The target is human ectonucleotide pyrophosphatase/phosphodiesterase 4 (ENPP4).

Target sequence: LPPKLLLVSFDGFRADYLKNYEFPHLQNFIKEGVLVEHVKNVFITKTFPNHYSIVTGLYEESHGIVANSMYDAVTKKHFSDSNDKDPFWWNEAVPIWVTNQLQENRSSAAAMWPGTDVPIHDTISSYFMNYNSSVSFEERLNNITMWLNNSNPPVTFATLYWEEPDASGHKYGPEDKENMSRVLKKIDDLIGDLVQRLKMLGLWENLNVIITSDHGMTQCSQDRLINLDSCIDHSYYTLIDLSPVAAILPKINRTEVYNKLKNCSPHMNVYLKEDIPNRFYYQHNDRIQPIILVADEGWTIVLNESSQKLGDHGYDNSLPSMHPFLAAHGPAFHKGYKHSTINIVDIYPMMCHILGLKPHPNNGTFGHTKCLLVDQWCI

Starting nanobody, numbered sequentially along the chain: EVQLVESGGGVVQPGRSLRLSCAASGFTFNRYAMHWVRQAPGKGLEWIGNIYHSGSTYYNPSLKSLVTISRDDSTNTLYLQMNSLRAEDTAIYYCARDYWGEARTSFFDYWGKGTLVTVSS

This is the structural model for those sequences.
């Protein structure tokens, strides 16, 4: 009898918000479950790549969603938030909801998780919502709970995605205590509503719930801009992505483009693809461009303009400001246990274990999450 | 200063065609993907489609057969051709500049003021 699992993401929820702001509802959730204080995410620390890494257990180079903005020179296809539905982009991996619903007598449900409204390997989530940012958290939750209660075959794996605090983090920056406190209080109220709804519907006792996020947020400033147009004529390259990791497709000799860029700013690292640090696991995919530029934390690459963002993410995944957290509650998890760190790719094999699924080959390490689970020997 | 100015709106009869223009200034137009978005009375924003710097276009599936987006990089102008107009196409039509690398939040950093299209018999 496979248990049920609900995976929830609050986009851009920086790990240290937990200790710097008040979360009575989330803290009650954690006290009756487990907390991982830091989740080391994948580089680049952007939304689409990290959400796909959670559900595939793969580094970005292996699952093929290498950024929020991508271009394939062979097919001339573009990928962006407004153009994310071509299965071409998603088909380099098999996400857990596909594996789950292909089992006998199982289905999957999704409320807005990236990729769940796309047929991946000709398989779309059994129940899903087309992405629409104007749909309230309450409506997303209503659909998920309805599907968990009333579906045949039963929904055993469900996902739920919410855009905050990422949107507000970009708008205000994480250092704006007044605005971020208000935003994070609203999120804690939503977590309270989630738990209460699950209790009222009789789901709470037998449902495993993971609350996590894809990345954090760092403060930006008009004093920390890197003007790319001051360093290189725009006619020498095609810009695929801009900040904080720029993706550069040269139109002239790659070495000439590199040489024009390498001394552009002391606050930016310039990498030829083969020179990208191995610790990023961000090299072996044709969707990664021949040159990337990686800004230092809090710096913004611009095209001779000011920046509209006061907070951003996408930086080096070793930065604590880029790390989210993970909390979990349910029959598979210990109660009152805290763990310091896991890798975001470790979430996938843990979820497969909970659901009794055979994981596809992946980059996660089950041993890193064993101490969270009641059926495992810790150490 | 980045500016986007739409024009070509007005009152049009059902079944007719209309072409909207968006004049861009203050930035290097040919480097950016550009979008058309509309808002019908009492409704939320509806994405119509985009055109990348490469010339590649993508459309909202519900509108795909009714619209064509093009651009003229020599005049910094974005176009929306709409055919077989219906009453439900009544809306304010906006052009917008793509914002690099954002997902699931605001992905347009500059918007025009919009041009009203009224489809009325």
């Amino acid at each position: 009898l496979p248990p049920k699992l609900l995976l929830v993401s609050f986009d851009g929820f920086r790990a240290d918000y937990l200790k710097n702001y008040e979360f009575p509802h989330l803290q009650n959730f954690i006290k009756e479950g487990v907390l991982v204080e830091h989740v080391k995410n994948v580089f680049i620390t952007k939304t689409f790549p990290n959400h796909y890494s959670i559900v595939t257990g793969l580094y970005e180079e292996s699952h093929g969603i290498v950024a929020n903005s991508m271009y394939d020179a062979v097919t001339k296809k573009h990928f962006s938030d407004s153009n994310d539905k071509d299965p071409f982009w998603w088909n380099e991996a098999v996400p857990i909801w596909v594996t789950n619903q292909l089992q006998e007598n199982r289905s999957s449900a999704a409320a807005m998780w990236p990729g769940t409204d796309v047929p991946i390997h000709d398989t779309i989530s059994s129940y899903f919502m087309n992405y629409n940012s104007s749909v309230s958290f309450e409506e997303r939750l209503n659909n998920i709970t309805m599907w968990l209660n009333n579906s045949n075959p039963p929904v055993t794996f469900a996902t739920l995605y919410w855009e905050e605090p990422d949107a507000s983090g970009h708008k205000y920056g994480p250092e704006d205590k007044e605005n971020m406190s208000r935003v994070l209080k609203k999120i804690d109220d939503l977590i309270g509503d989630l738990v209460q709804r699950l209790k009222m519907l009789g789901l709470w006792e037998n449902l495993n719930v993971i609350i996590t996020s894809d990345h954090g947020m760092t403060q930006c400033s008009q004093d920390r801009l890197i003007n790319l147009d001051s360093c290189i004529d725009h006619s020498y390259y095609t810009l695929i992505d801009l900040s904080p990791v720029a993706a550069i497709l040269p139109k002239i000799n790659r070495t000439e483009v590199y040489n024009k860029l390498k001394n552009c700013s002391p606050h930016m690292n310039v990498y030829l693809k083969e020179d990208i640090p191995n610790r990023f696991y961000y090299q072996h995919n044709d969707r990664i461009q021949p040159i990337i530029l990686v800004a230092d934390e809090g710096w913004t690459i611009v095209l001779n303009e000011s920046s509209q963002k006061l907070g951003d993410h996408g930086y080096d995944n070793s930065l604590p400001s880029m790390h989210p957290f993970l909390a979990a509650h349910g029959p598979a998890f210990h109660k009152g246990y805290k763990h310091s760190t896991i890798n975001i790719v470790d979430i996938y094999p843990m979820m497969c274990h909970i659901l009794g699924l055979k994981p596809h080959p992946n980059n996660g390490t089950f041993g890193h999450t064993k101490c969270l689970l009641v059926d495992q020997w810790c150490i | 200063e980045v500016q986007l100015v739409e024009s070509g709106g007005g009152v049009v009869q059902p079944g007719r065609s209309l072409r909207l223009s968006c004049a861009a200034s203050g930035f290097t137009f040919n480097r950016y993907a550009m979008h058309w978005v509309r808002q019908a009375p009492g409704k939320g924003l509806e994405w119509i489609g985009n055109i990348y710097h490469s010339g590649s276009t993508y459309y909202n599936p519900s509108l795909k057969s009714l619209v064509t987006i093009s651009r003229d990089d020599s005049t910094n102008t974005l176009y929306l051709q709409m055919n077989s107009l219906r009453a439900e196409d009544t809306a304010i039509y906006y052009c917008a500049r793509d914002y690099w690398g954002e997902a699931r939040t605001s992905f347009f950093d500059y918007w025009g003021k919009g041009t009203l299209v009224t489809v009325s018999s």

All structures and binding effects described here come from computation, not from measurement.

## Variant 1: N30S + S106A

N30S + S106A leaves predicted binding about the same, so the starting design remains the incumbent. Neither binder position, 30 in CDR1 or 106 in CDR3, holds a steady contact with the target before or after the change. Nearby, binder A103 stops packing against target D81 at no evident cost.

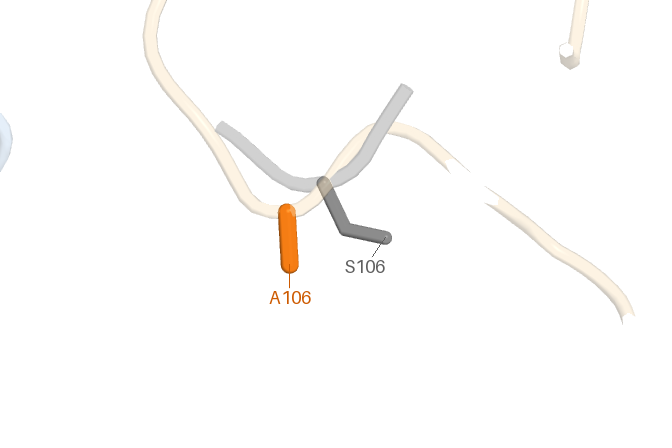
S106A is shown with the old side chain gray and the new one orange; target residues, blue in other close-ups, are too distant to be drawn. Throughout, dashed lines are the polar contacts of just the one model drawn; only those that persist from model to model count as bonds in the text.

## Variant 2: N30S + T105G

In silico, N30S + T105G performs on a par with the incumbent and is set aside. Binder T105 rests against D166 and A167 in a target helix, whereas glycine only grazes target D81 and Y131. The threonine's packing therefore appears dispensable.

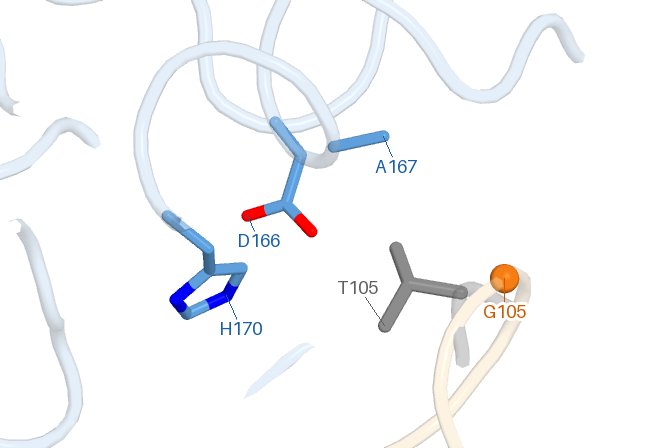
T105G is shown beside target D166, A167 and H170.

## Variant 3: N30S + N50E

N30S + N50E makes no appreciable difference to predicted binding and is not kept. In CDR2, the longer glutamate turns a glancing contact with target S82 into a hydrogen bond. A new polar bond may only repay the cost of taking its partners out of water.

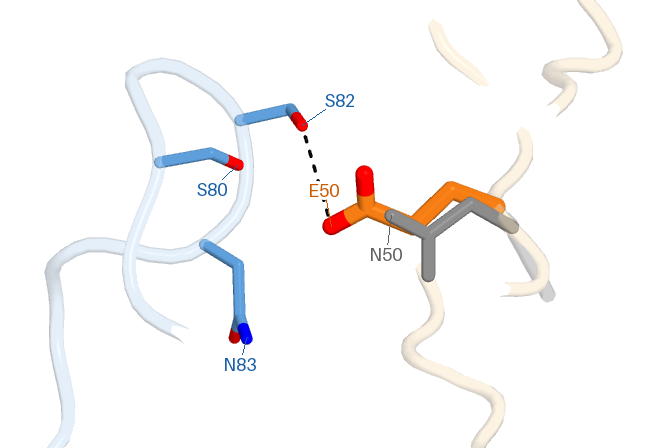
N50E is shown with target S80, S82 and N83.

## Variant 4: S54E

S54E is predicted to boost binding, and this variant becomes the incumbent. Serine and glutamate both hydrogen-bond from CDR2 to H78 on a target strand, so the local contacts do not explain the gain. More distant adjustments may contribute: binder T105 gains packing against target E163 and a hydrogen bond to D166, and the backbone of binder D109 bonds to target Q308.

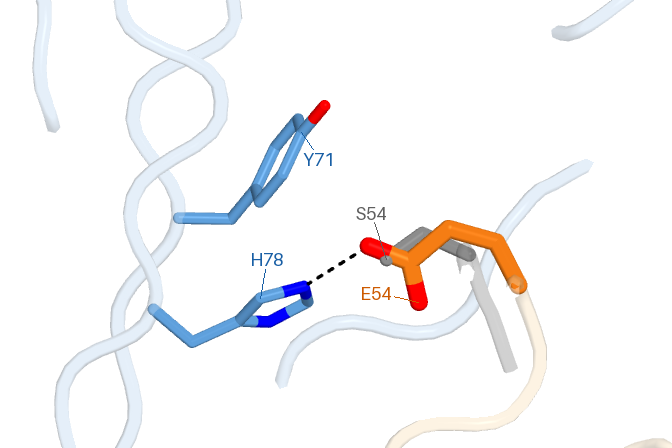
S54E is shown next to target Y71 and H78.

## Variant 5: N30S + E54S + R97K

N30S + E54S + R97K underperforms by a wide margin in silico and is discarded. Binder R97, at the base of CDR3, forms a salt bridge with target E305. Lysine keeps the charge but finds no steady partner, perhaps because it lacks arginine's reach and broad guanidinium group. Binder G101 and R104 also lose backbone hydrogen bonds to target D241 and Y131, respectively. The missing bridge is a plausible cause, but E54S also undoes the preceding gain, so the loss cannot be assigned to one change.

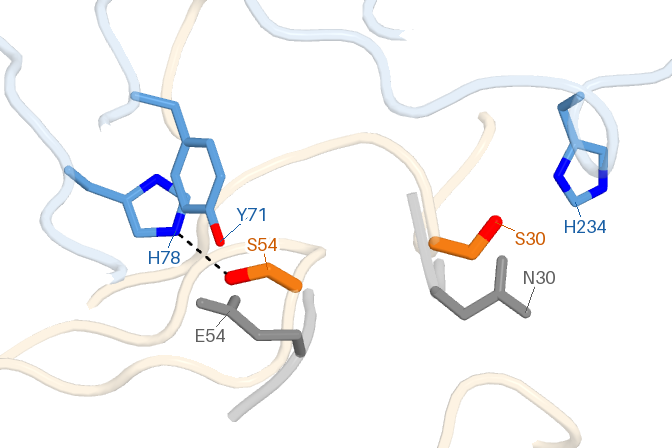
E54S and N30S are shown with target Y71, H78 and H234.

## Variant 6: N30S + E54S + T105E

N30S + E54S + T105E is predicted to diminish binding, and the incumbent stands. Glutamate at binder position 105 still touches target A167, but it loses the threonine's hydrogen bond to D166 and brings a negative charge close to target E163. Repulsion in this acidic patch is plausible, although the reversal at position 54 could account for the decline by itself.

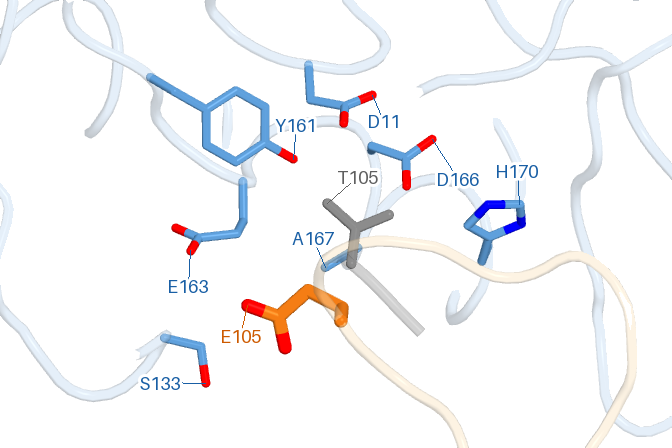
T105E is shown among target residues including E163, D166, A167 and H170.

## Variant 7: N30D + E54T + G55D + D98H

N30D + E54T + G55D + D98H outperforms the incumbent in silico, and all four changes carry forward. Binder D30 hydrogen-bonds to H234 in a target helix, which asparagine only brushes. Binder T54 keeps the bond to target H78, and its branched side chain adds packing against the rings of Y71 and H78. Binder D55 has no steady contact, and H98 only skims target S80 and S82.

Elsewhere in CDR1, T28 engages target D229 and H234, and R31 reaches target L239, while in CDR3 G101 loses backbone bonds to target K46 and N68. A closer fit of CDR1 and CDR2 may underlie the gain, but no single change is isolated.

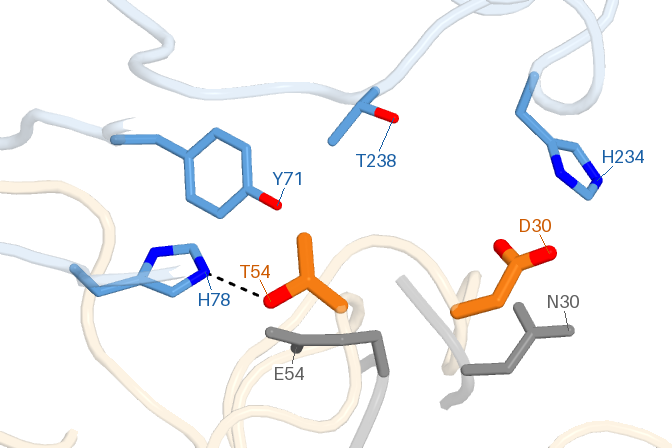
E54T and N30D are shown with target Y71, H78, H234 and T238.

## Variant 8: E102D

With E102D, predicted binding is essentially unchanged, and the glutamate stays. Either acid at this CDR3 position forms a salt bridge with target K46 and a hydrogen bond with H313. The shorter aspartate adds a bond to target N68 and avoids the like charge of D166, but remains near D312. This site of mixed charge seems to accept both lengths.

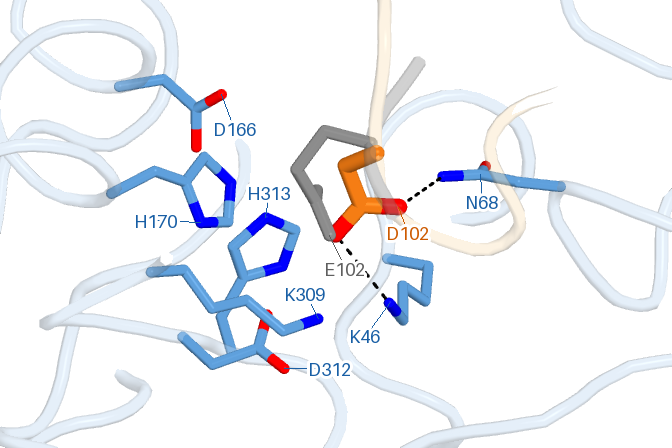
E102D is shown amid target K46, N68, D166, H170, K309, D312 and H313.

## Variant 9: T28D + D30S

T28D + D30S slightly underperforms in silico and is dropped. In the incumbent, binder T28 hydrogen-bonds to target D229, and binder D30 to target H234. Both replacements merely graze H234. The lost bonds may explain the small decline, since aspartate cannot stand in for threonine's hydroxyl as a donor to another carboxylate.

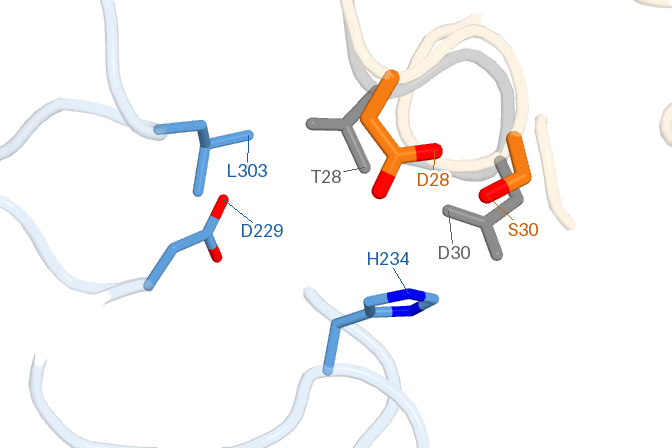
T28D and D30S are shown with target D229, H234 and L303.

## Variant 10: Y99I + F107A

Y99I + F107A roughly matches the incumbent in silico and is not adopted. Binder Y99 has only a faint contact with target K309, which isoleucine gives up. Binder F107 lies against target loop residues D81 and S82, which alanine scarcely reaches. Neither CDR3 ring seems essential, though a new salt bridge between binder E102 and target K309 may offset a loss.

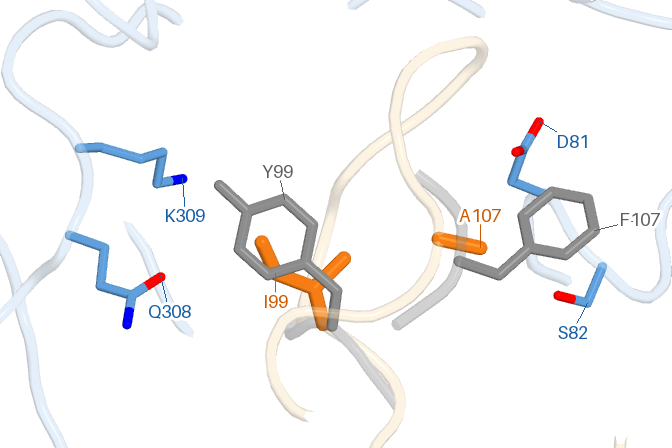
F107A and Y99I are shown with target D81, S82, Q308 and K309.

## Variant 11: D30S + H53P

D30S + H53P is predicted to diminish binding, so neither change is kept. Binder H53 hydrogen-bonds to the backbone of L239 on a target strand. Proline has no donor, makes no steady contact and may also constrain CDR2. Meanwhile, binder S30 gives up the bond to target H234. Either loss, or both, could be responsible.

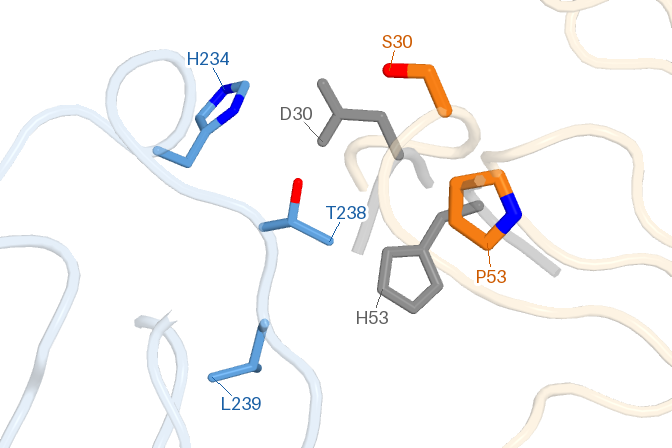
H53P and D30S are shown near target H234, T238 and L239.

## Variant 12: Y99I + F107S

Y99I + F107S slightly outperforms the incumbent in silico and takes its place. Binder I99 again has no steady contact, while S107 replaces the ring's packing with a hydrogen bond to target D81. This variant differs from variant 10 only by serine in place of alanine, which suggests a modest benefit from offering a hydroxyl to the carboxylate.

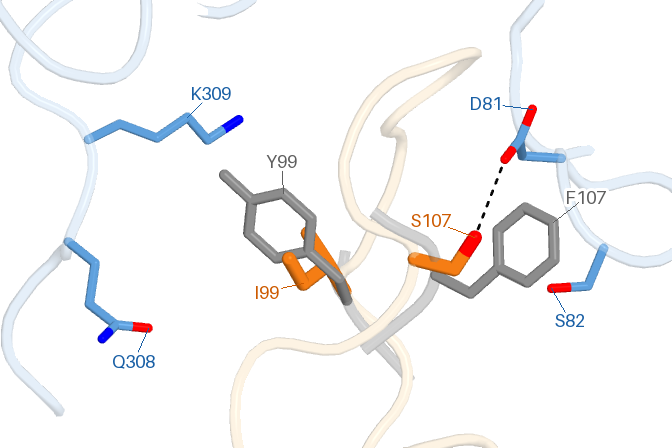
F107S and Y99I are shown with target D81, S82, Q308 and K309.

## Variant 13: T54D + S107A

T54D + S107A has little net effect on predicted binding, leaving the incumbent in place. Binder D54 retains the hydrogen bond and packing with target H78 but loses Y71, and binder A107 cannot bond to target D81. The bond from binder D30 to target H234 also disappears. New contacts from binder W100 to target L303 and the L239 backbone may compensate, or the lost contacts may be worth little.

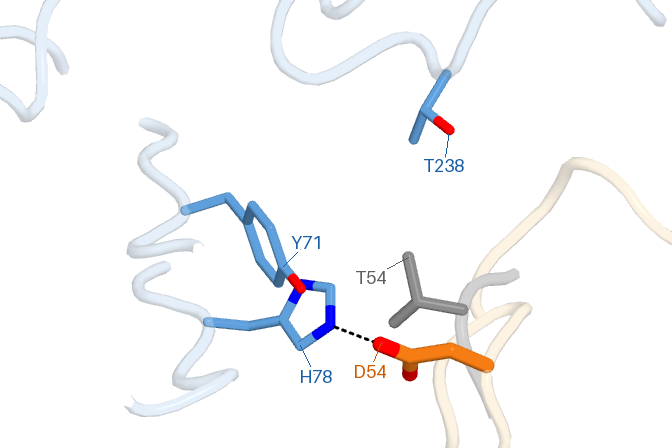
T54D is shown beside target Y71, H78 and T238.

## Variant 14: D30H + I99Y + S107F

D30H + I99Y + S107F underperforms in silico and is not retained. Binder H30 and F107 lean against target H234 and D81, respectively, without the hydrogen bonds of D30 and S107, while binder Y99 rests on target K309. The two reversions undo only a slight gain, so the clearer decline suggests that histidine also suits position 30 less well than aspartate.

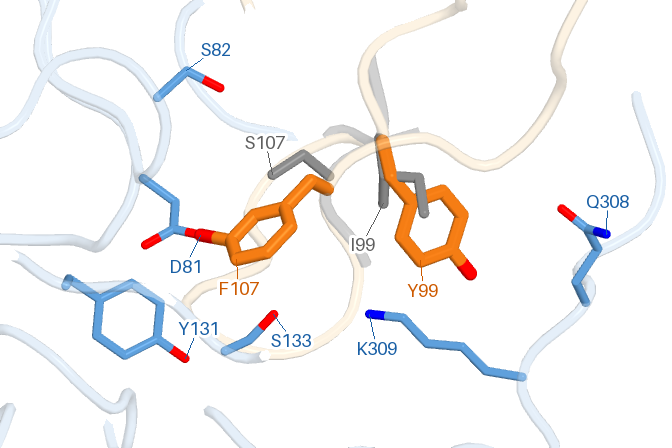
S107F and I99Y are shown with target residues including D81, S82, Q308 and K309.

## What the predictions favor

The best design is variant 12, which far outperforms the starting nanobody in silico and has a confidently predicted interface. It carries N30D + S54T + G55D + D98H + Y99I + F107S.

Final sequence: EVQLVESGGGVVQPGRSLRLSCAASGFTFDRYAMHWVRQAPGKGLEWIGNIYHTDSTYYNPSLKSLVTISRDDSTNTLYLQMNSLRAEDTAIYYCARHIWGEARTSSFDYWGKGTLVTVSS

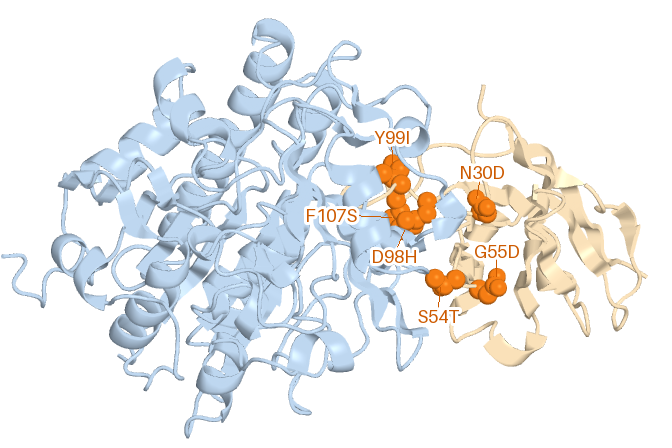
The final complex is shown with the target pale blue, the binder pale orange and the side chains that differ from the start as orange spheres.

In the model, CDR3 carries much of the interface. Binder W100 covers the target's L239 to L242 stretch, A103 fits against target T47, F48 and N68, and R104 lies among target aromatic rings while bridging to D81 and D84. In CDR1, R31 pairs with target D229. These binder positions are never varied, so their importance is inferred from contacts alone.

Among the varied positions, the predictions favor arginine at 97 for target E305, aspartate at 30 for H234, histidine at 53 for the L239 backbone and, modestly, serine at 107 for D81. Position 54 suits a polar partner for target H78, with threonine, aspartate and glutamate all accommodated. Position 102 accepts either acid, and 99 and 107 need no aromatic ring.

The predictions argue against lysine at 97, proline at 53, histidine at 30 and, more tentatively, acids at 28 or 105 near the target's own carboxylates. Each of these cautions rests on a variant with several changes.